# Mutating a minibinder against a Flammeovirga sorting-domain protein

An arginine projected from a strand of the target, a secretion system C-terminal sorting domain-containing protein from Flammeovirga, into a site that also held a lysine, several hydrophobic side chains and exposed loop backbone. An 87-residue minibinder met this surface with two helices. All structures and binding effects described here were computed, and none was measured.

Target sequence: MLLENNSTENLSIFSNWRIYPTLVQDTTTVYPPIIGELFKVEIHSVKNNILLYKSTHKGNTEINCKDWPEGIYKIHIRQGNHKFCFRFLIHLL

Starting binder: QTLREELEELFRFLNENYFEFIARLARRLMRTPPSEDEIDILFYEVFLEMVKRGGFKVRDFPPARAERMIEEFLRQVLRARRKAQQQ

Predicted structure:
């Protein structure tokens, strides 16, 4: 029951993908719904569209965001024919 | 509950429940329709305005008042942008 992801929470509910935390200091983690199936992760800063991360994984994936500037980011996940998009924020308190 | 945890909850709450409202409102209020990236940035700036004023939690946004409150934050963000553009 997956829909094309356009950054709404409804797609997150049906996809069982999870990004946590979404208010990030140093790291965040991608939790796939199924361990062992390949997926590609790309992350860019929205402000300047710079691609900061591109890799392929099979399981829970820790993303090191240390030294990334404060701002809003998008995680694009591709698994087979399915695409998901999530937002997270780097903001130092 | 820590300040960080409260802000995480607020960000998630706004993203899950009011992102599309903010998007529709921005398209209505802006003379030039914003791109998707501009909407993401506006959403972030609305959240940061709430952080800047301080003291806002998820419970401060009951359904009966949330849209009006969020619109006030967005209008503040848009006013600040227009002032910066005149410099």

Each mutant was made from, and compared with, the reference, meaning the best design up to that point. Target residues are marked as such, and all others belong to the binder.

1. Leucine 7 to lysine and phenylalanine 19 to asparagine changed two residues of helix 1, which had rested against target Leu93 and Arg87, respectively. The pair was predicted to destabilize the complex. The mutant could not be placed reliably, so lost hydrophobic contact was only a plausible cause, and neither mutation could be singled out.

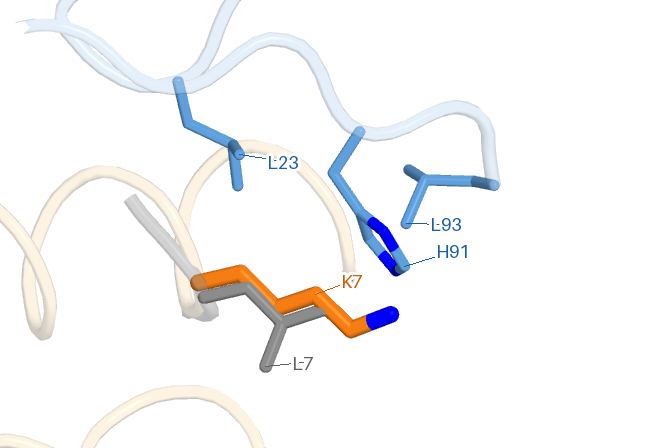
Leucine 7 to lysine near target Leu23, His91 and Leu93, with the old side chain gray, the new one orange and target residues blue. Throughout, dashed lines are the polar contacts of just the one model drawn; some don't hold up in repeat predictions, and the text doesn't count them.

2. In helix 2, aspartate 37 to glutamate came with phenylalanine 43 to lysine. Asp37 had touched target Val46, while Phe43 had only grazed target Ile72. The prediction was a less stable complex, again with no dependable binding geometry. A charge in place of an aromatic ring may have disturbed the binder's own packing.

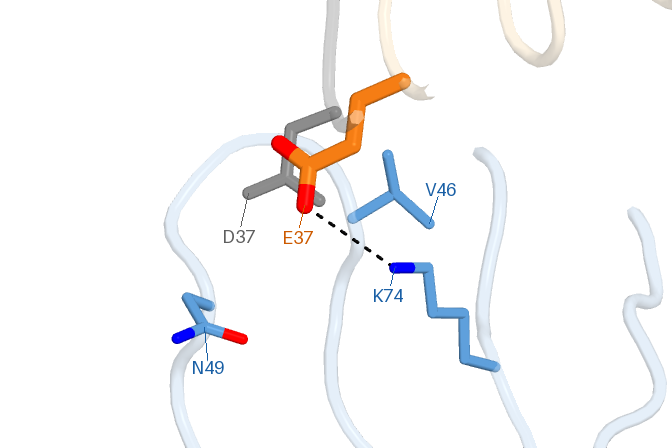
Aspartate 37 to glutamate beside target Val46, Asn49 and Lys74.

3. Asparagine 15 to aspartate altered a helix 1 residue that had hydrogen-bonded to target Arg87. It was predicted to stabilize the complex greatly, and this mutant became the reference. Asp15 formed a salt bridge with that arginine, and Glu8 gained contact with target Tyr20. Aspartate is almost the same shape as asparagine, so it probably added charge attraction where the geometry already suited.

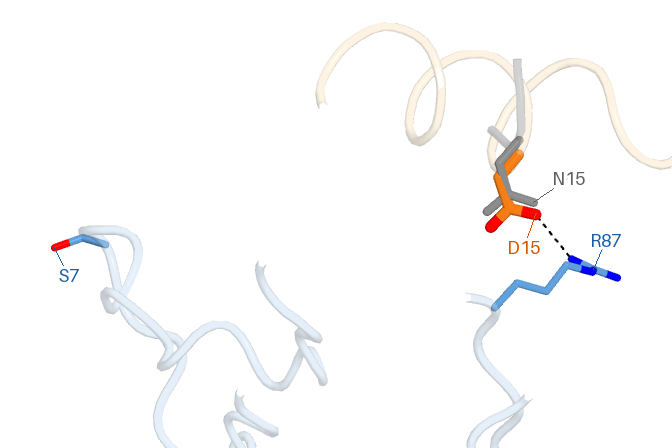
Asparagine 15 to aspartate, with target Ser7 and Arg87.

4. Serine 35 to threonine added a methyl group to a loop residue with no lasting target contact. Predicted stability was essentially unchanged, and the reference was kept. Thr35 also stayed clear of the target. Arg4 lost its hydrogen bond to the backbone of target Leu23, apparently at little cost.

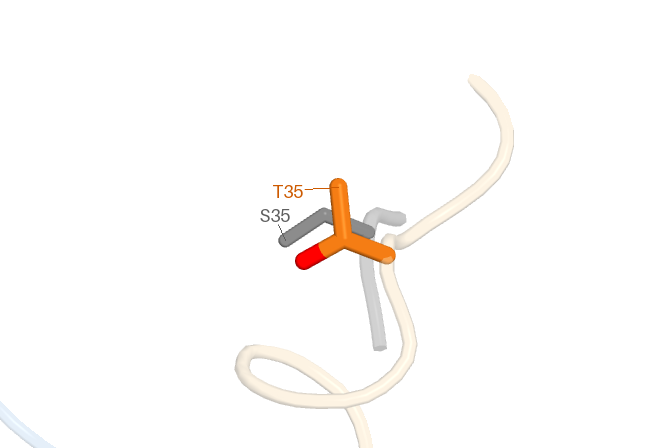
Serine 35 to threonine, with no target residue near enough to draw.

5. Arginine 4 to methionine replaced the helix 1 side chain that made this backbone bond and lay against target Gln25 and Leu93. The mutation was predicted to be neutral and was not retained. Met4 touched target Leu23, Gln25 and Leu93, so its long, flexible chain may have supplied enough packing without the hydrogen bond.

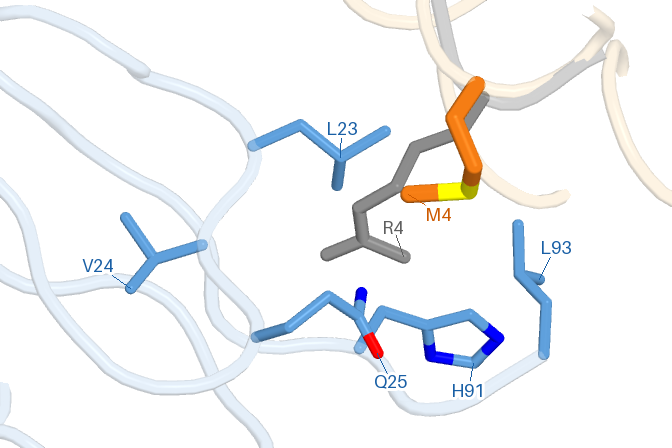
Arginine 4 to methionine among target Leu23, Gln25 and Leu93.

6. Phenylalanine 19 to asparagine, now alone, removed the ring that had lain against target Arg87. This was predicted to destabilize the complex. Asn19 scarcely reached the arginine. An aromatic ring offers a broad surface to an arginine side chain, which a small amide probably could not replace.

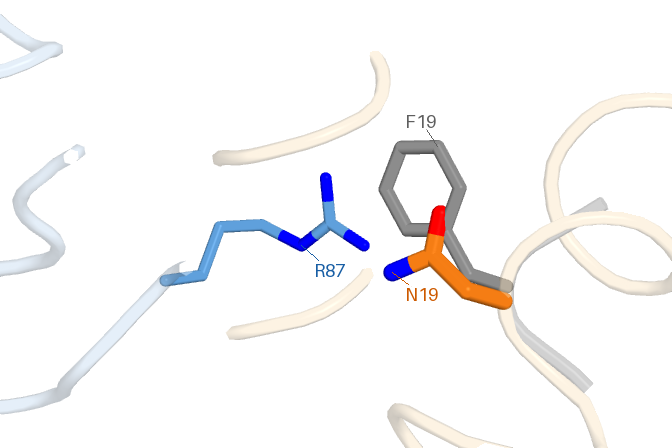
Phenylalanine 19 to asparagine next to target Arg87.

7. Arginine 12 to alanine shortened a helix 1 residue that only brushed target Tyr20 and Thr22 in the reference. The complex was predicted to be about as stable as before, and the reference stood. Ala12 kept a faint contact with target Thr22, and Phe47 reached target Leu23, while Arg4 and Glu8 lost some interactions. The long side chain seemed dispensable.

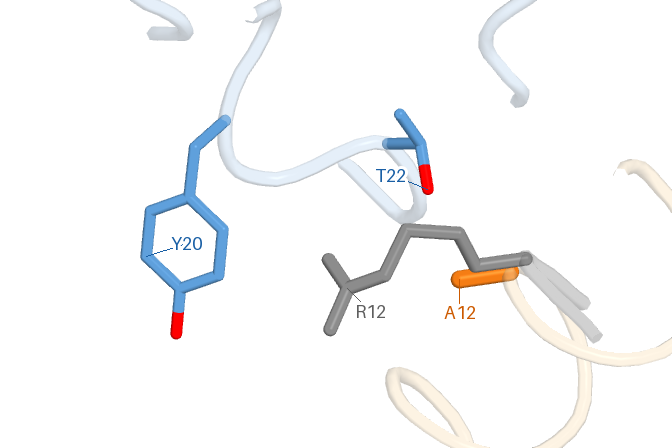
Arginine 12 to alanine, with target Tyr20 and Thr22.

8. Glutamate 8 to leucine was paired with aspartate 15 to glutamate. From helix 1, Glu8 had lain along target Tyr20 through Leu23, hydrogen-bonding to the target's Thr22 side chain and Thr22 and Leu23 backbone; Asp15 had bridged to target Arg87. Together they were predicted to destabilize the complex. The binder shifted: Leu8 met target Leu23, Gln25 and Leu93, Glu15 bonded to target Thr22, and Asp37 took up a bridge to the arginine. Leucine's inability to make side-chain hydrogen bonds and glutamate's extra length could each have contributed.

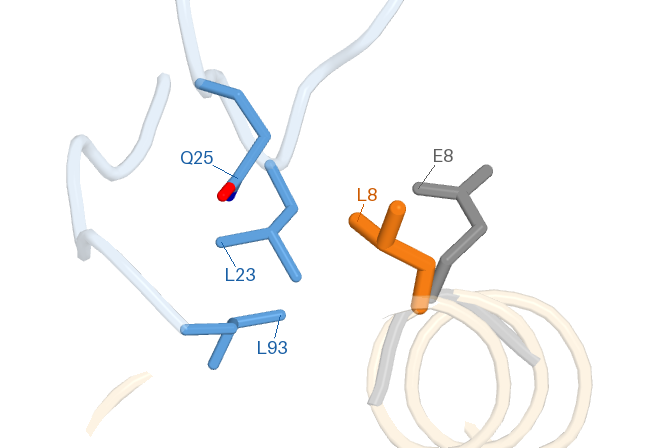
Glutamate 8 to leucine near target Leu23, Gln25 and Leu93, with the old binder laid onto the new pose.

9. Phenylalanine 19 to threonine accompanied aspartate 40 to tryptophan. Phe19 had leaned on target Arg87, while Asp40, in helix 2, had touched target Val46 and formed salt bridges with target Lys74 and Arg87. A large destabilization was predicted. Thr19 had no stable contact, Trp40 lay against target Ile72 and Arg87, and Asp37 bridged to target Lys74. Losing Phe19 probably hurt, as it had before, but the bulky tryptophan's share could not be separated.

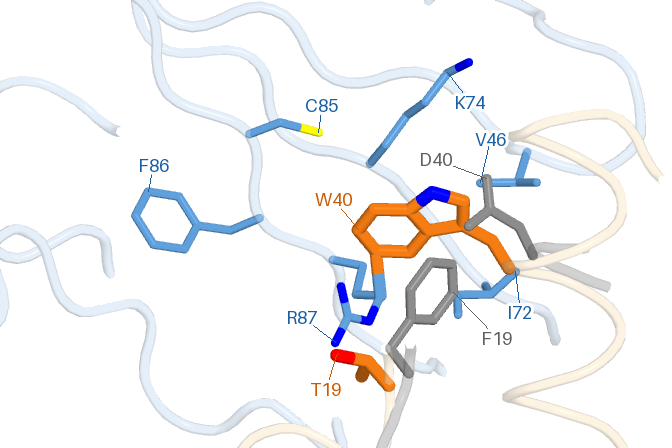
Aspartate 40 to tryptophan and phenylalanine 19 to threonine, with target Val46, Ile72, Lys74 and Arg87.

10. Glutamate 8 to leucine and aspartate 15 to glutamine removed the acids that had held the target's Thr22 loop and Arg87. This mutant was predicted to destabilize the complex. The binder sat in a different orientation, with Leu8 against target Leu23 and Leu93 and Gln15 just reaching target Thr22. The two acids may therefore have helped to position helix 1.

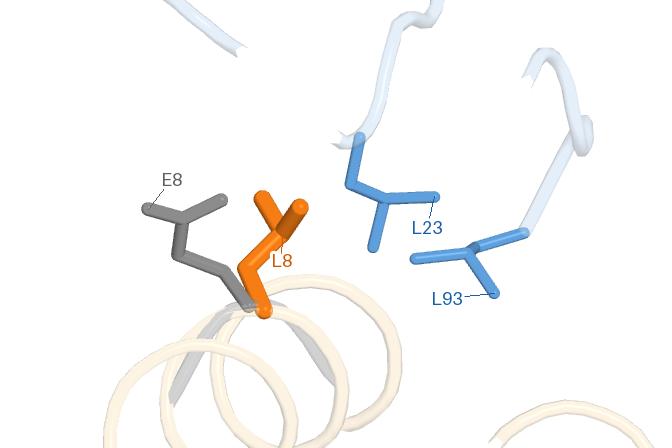
Glutamate 8 to leucine by target Leu23 and Leu93, with the old binder superimposed on the new pose.

11. Aspartate 15 to threonine changed only the helix 1 salt-bridge partner of target Arg87. Predicted stability fell. Thr15 made no persistent target contact, which supported the inference that the carboxylate mattered in its own right.

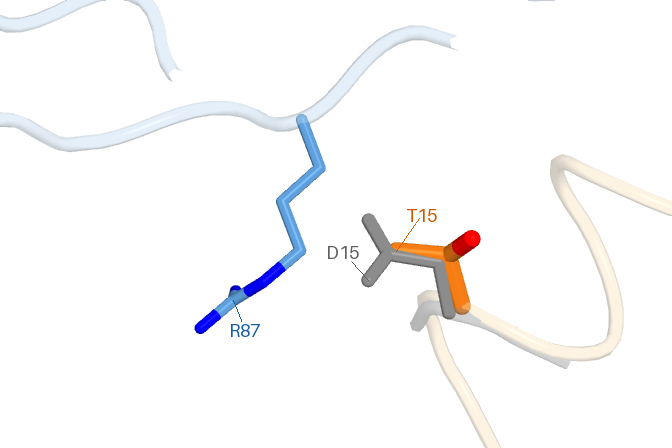
Aspartate 15 to threonine beside target Arg87.

12. Aspartate 15 to proline replaced the same partner of target Arg87. It was predicted to destabilize the complex severely, and no trustworthy placement emerged. Proline lacks both the charge and the backbone amide hydrogen that a helix uses, so it probably distorted helix 1 as well as removing the bridge.

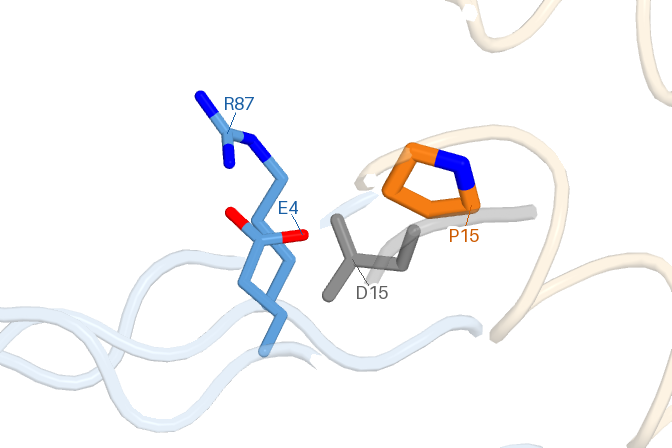
Aspartate 15 to proline, with target Glu4 and Arg87.

13. Leucine 7 to glycine and phenylalanine 11 to leucine changed neighboring turns of helix 1. Leu7 had touched target Leu93, and Phe11 had met target Thr22, Phe88 and Leu89. The pair was predicted to stabilize the complex, and both mutations joined Asp15 in the reference. Leu11 settled against target Leu23, which Gly7 only skimmed. In helix 2, Asp37 bridged to target Lys74, and Ile41 and Tyr44 reached target Ile72 and Arg87, respectively, although some other contacts disappeared. Smaller side chains may have let the helices seat differently, but neither mutation could be credited alone.

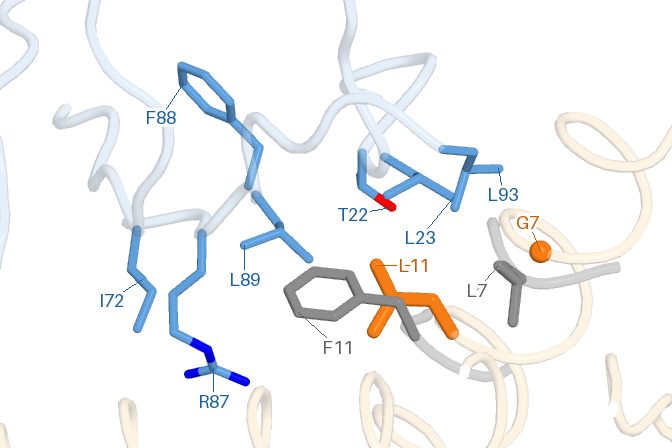
Phenylalanine 11 to leucine and leucine 7 to glycine among target Thr22, Leu23, Phe88, Leu89 and Leu93.

14. Glutamate 8 to lysine was combined with phenylalanine 19 to methionine. Glu8 had still been hydrogen-bonded to target Thr22 and Leu23, and Phe19 had still flanked target Arg87. The predicted destabilization was large. Lys8 touched target Pro21 and Leu23 without those bonds, Met19 hardly met the arginine, and Arg4 lost its backbone bond. Lysine cannot accept hydrogen bonds as a carboxylate does, a likely cost alongside the missing ring.

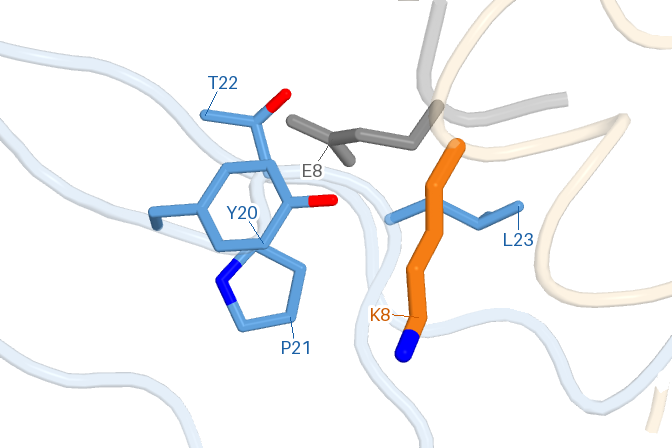
Glutamate 8 to lysine along target Tyr20, Pro21, Thr22 and Leu23.

15. Glutamate 8 to valine and aspartate 15 to serine exchanged the partners of the target's Thr22 loop and Arg87 for small neutral residues. They were predicted to destabilize the complex strongly. Val8 touched only target Leu23, and Ser15 had no consistent partner. A new contact between Val51 and target Leu93 apparently could not offset the lost polar interactions.

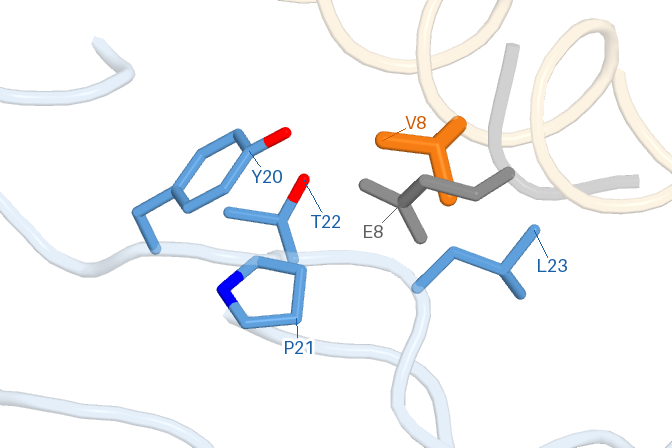
Glutamate 8 to valine along target Tyr20, Pro21, Thr22 and Leu23.

16. Aspartate 40 to isoleucine removed an acid that had formed salt bridges with target Lys74 and Arg87 and lain against the latter. This was predicted to stabilize the complex, and Ile40 was carried into the reference. It rested on target Arg87, to which Tyr44 gained a hydrogen bond. With Asp15 and Asp37 already pairing with those target charges, a nonpolar neighbor may have suited the arginine better than another acid.

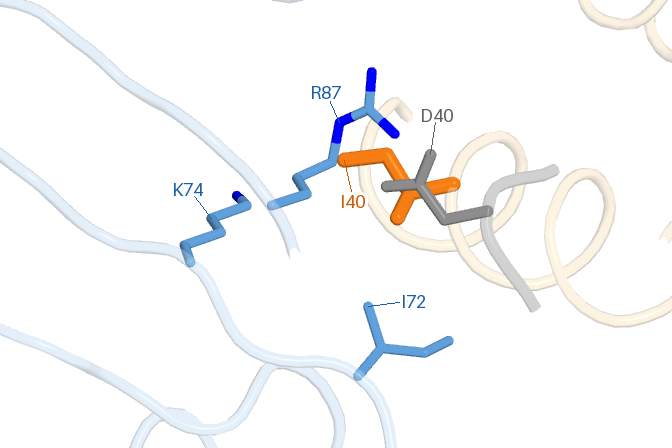
Aspartate 40 to isoleucine, with target Ile72, Lys74 and Arg87.

17. Glutamate 16 to glutamine neutralized a helix 1 residue with no regular target contact. No appreciable change in stability was predicted, and the reference remained. Gln16 was equally unengaged, suggesting that the benefit of charge at neighboring position 15 depended on a direct partner.

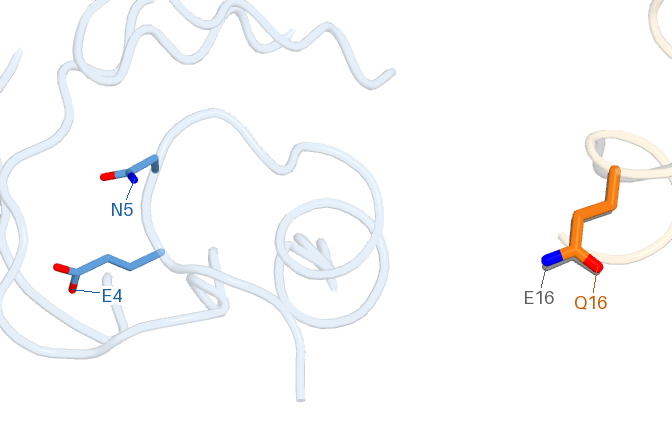
Glutamate 16 to glutamine, with target Glu4 and Asn5.

18. Isoleucine 40 to glutamate put an acid where the nonpolar side chain had lain against target Arg87. The mutation was predicted to destabilize the complex greatly. Glu40 still touched the arginine and bridged to target Lys74, but Tyr44 lost its hydrogen bond. Crowding negative charges and stripping water from a carboxylate may have cost more than the salt bridge returned.

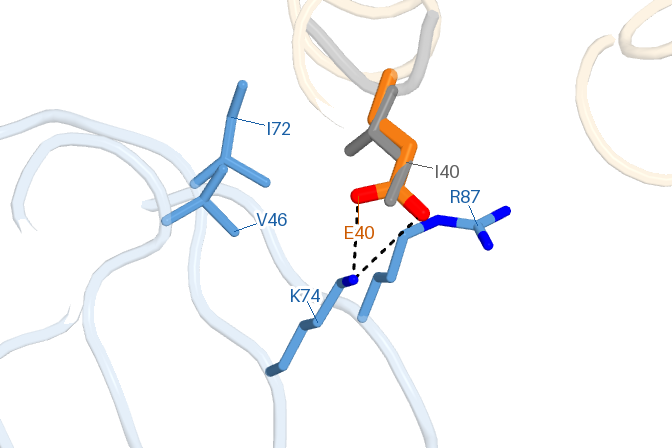
Isoleucine 40 to glutamate near target Val46, Ile72, Lys74 and Arg87.

The best design was mutant 16, which carried leucine 7 to glycine, phenylalanine 11 to leucine, asparagine 15 to aspartate and aspartate 40 to isoleucine. Its interface was modelled with confidence, and its complex was predicted to be far more stable than the starting one.

Final binder: QTLREEGEELLRFLDENYFEFIARLARRLMRTPPSEDEIIILFYEVFLEMVKRGGFKVRDFPPARAERMIEEFLRQVLRARRKAQQQ

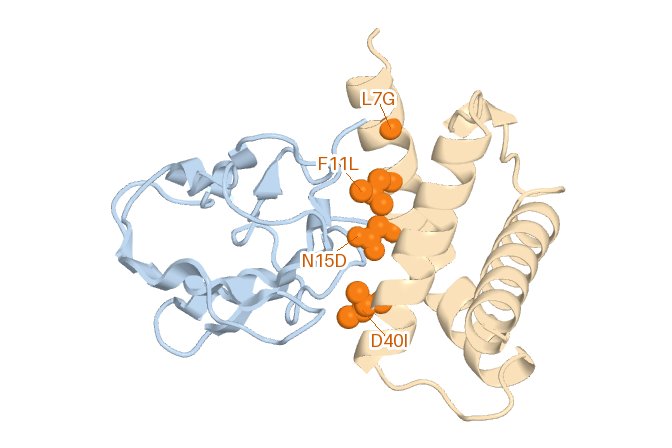
The whole final complex, with the target pale blue, the binder pale orange and side chains that differ from the start as orange spheres.

The predictions favored surrounding target Arg87 with complementary groups: a short acid at position 15, an aromatic ring at 19 and a branched hydrophobic residue at 40, with Tyr44 adding a hydrogen bond. They also favored glutamate at 8 for the target's Thr22 loop, and glycine at 7 with leucine at 11, although these positions were only changed in double mutants. Asp37 paired with target Lys74, while Ile41, Tyr44, Phe47 and Leu48, none of them mutated, covered the hydrophobic surface around target Ile72 and Leu89. Positions 4, 12, 16 and 35 tolerated the substitutions tried. The predictions argued against replacing Asp15, especially with proline, against giving up Glu8 or the ring at 19, and against an acid at 40, even one that formed a salt bridge.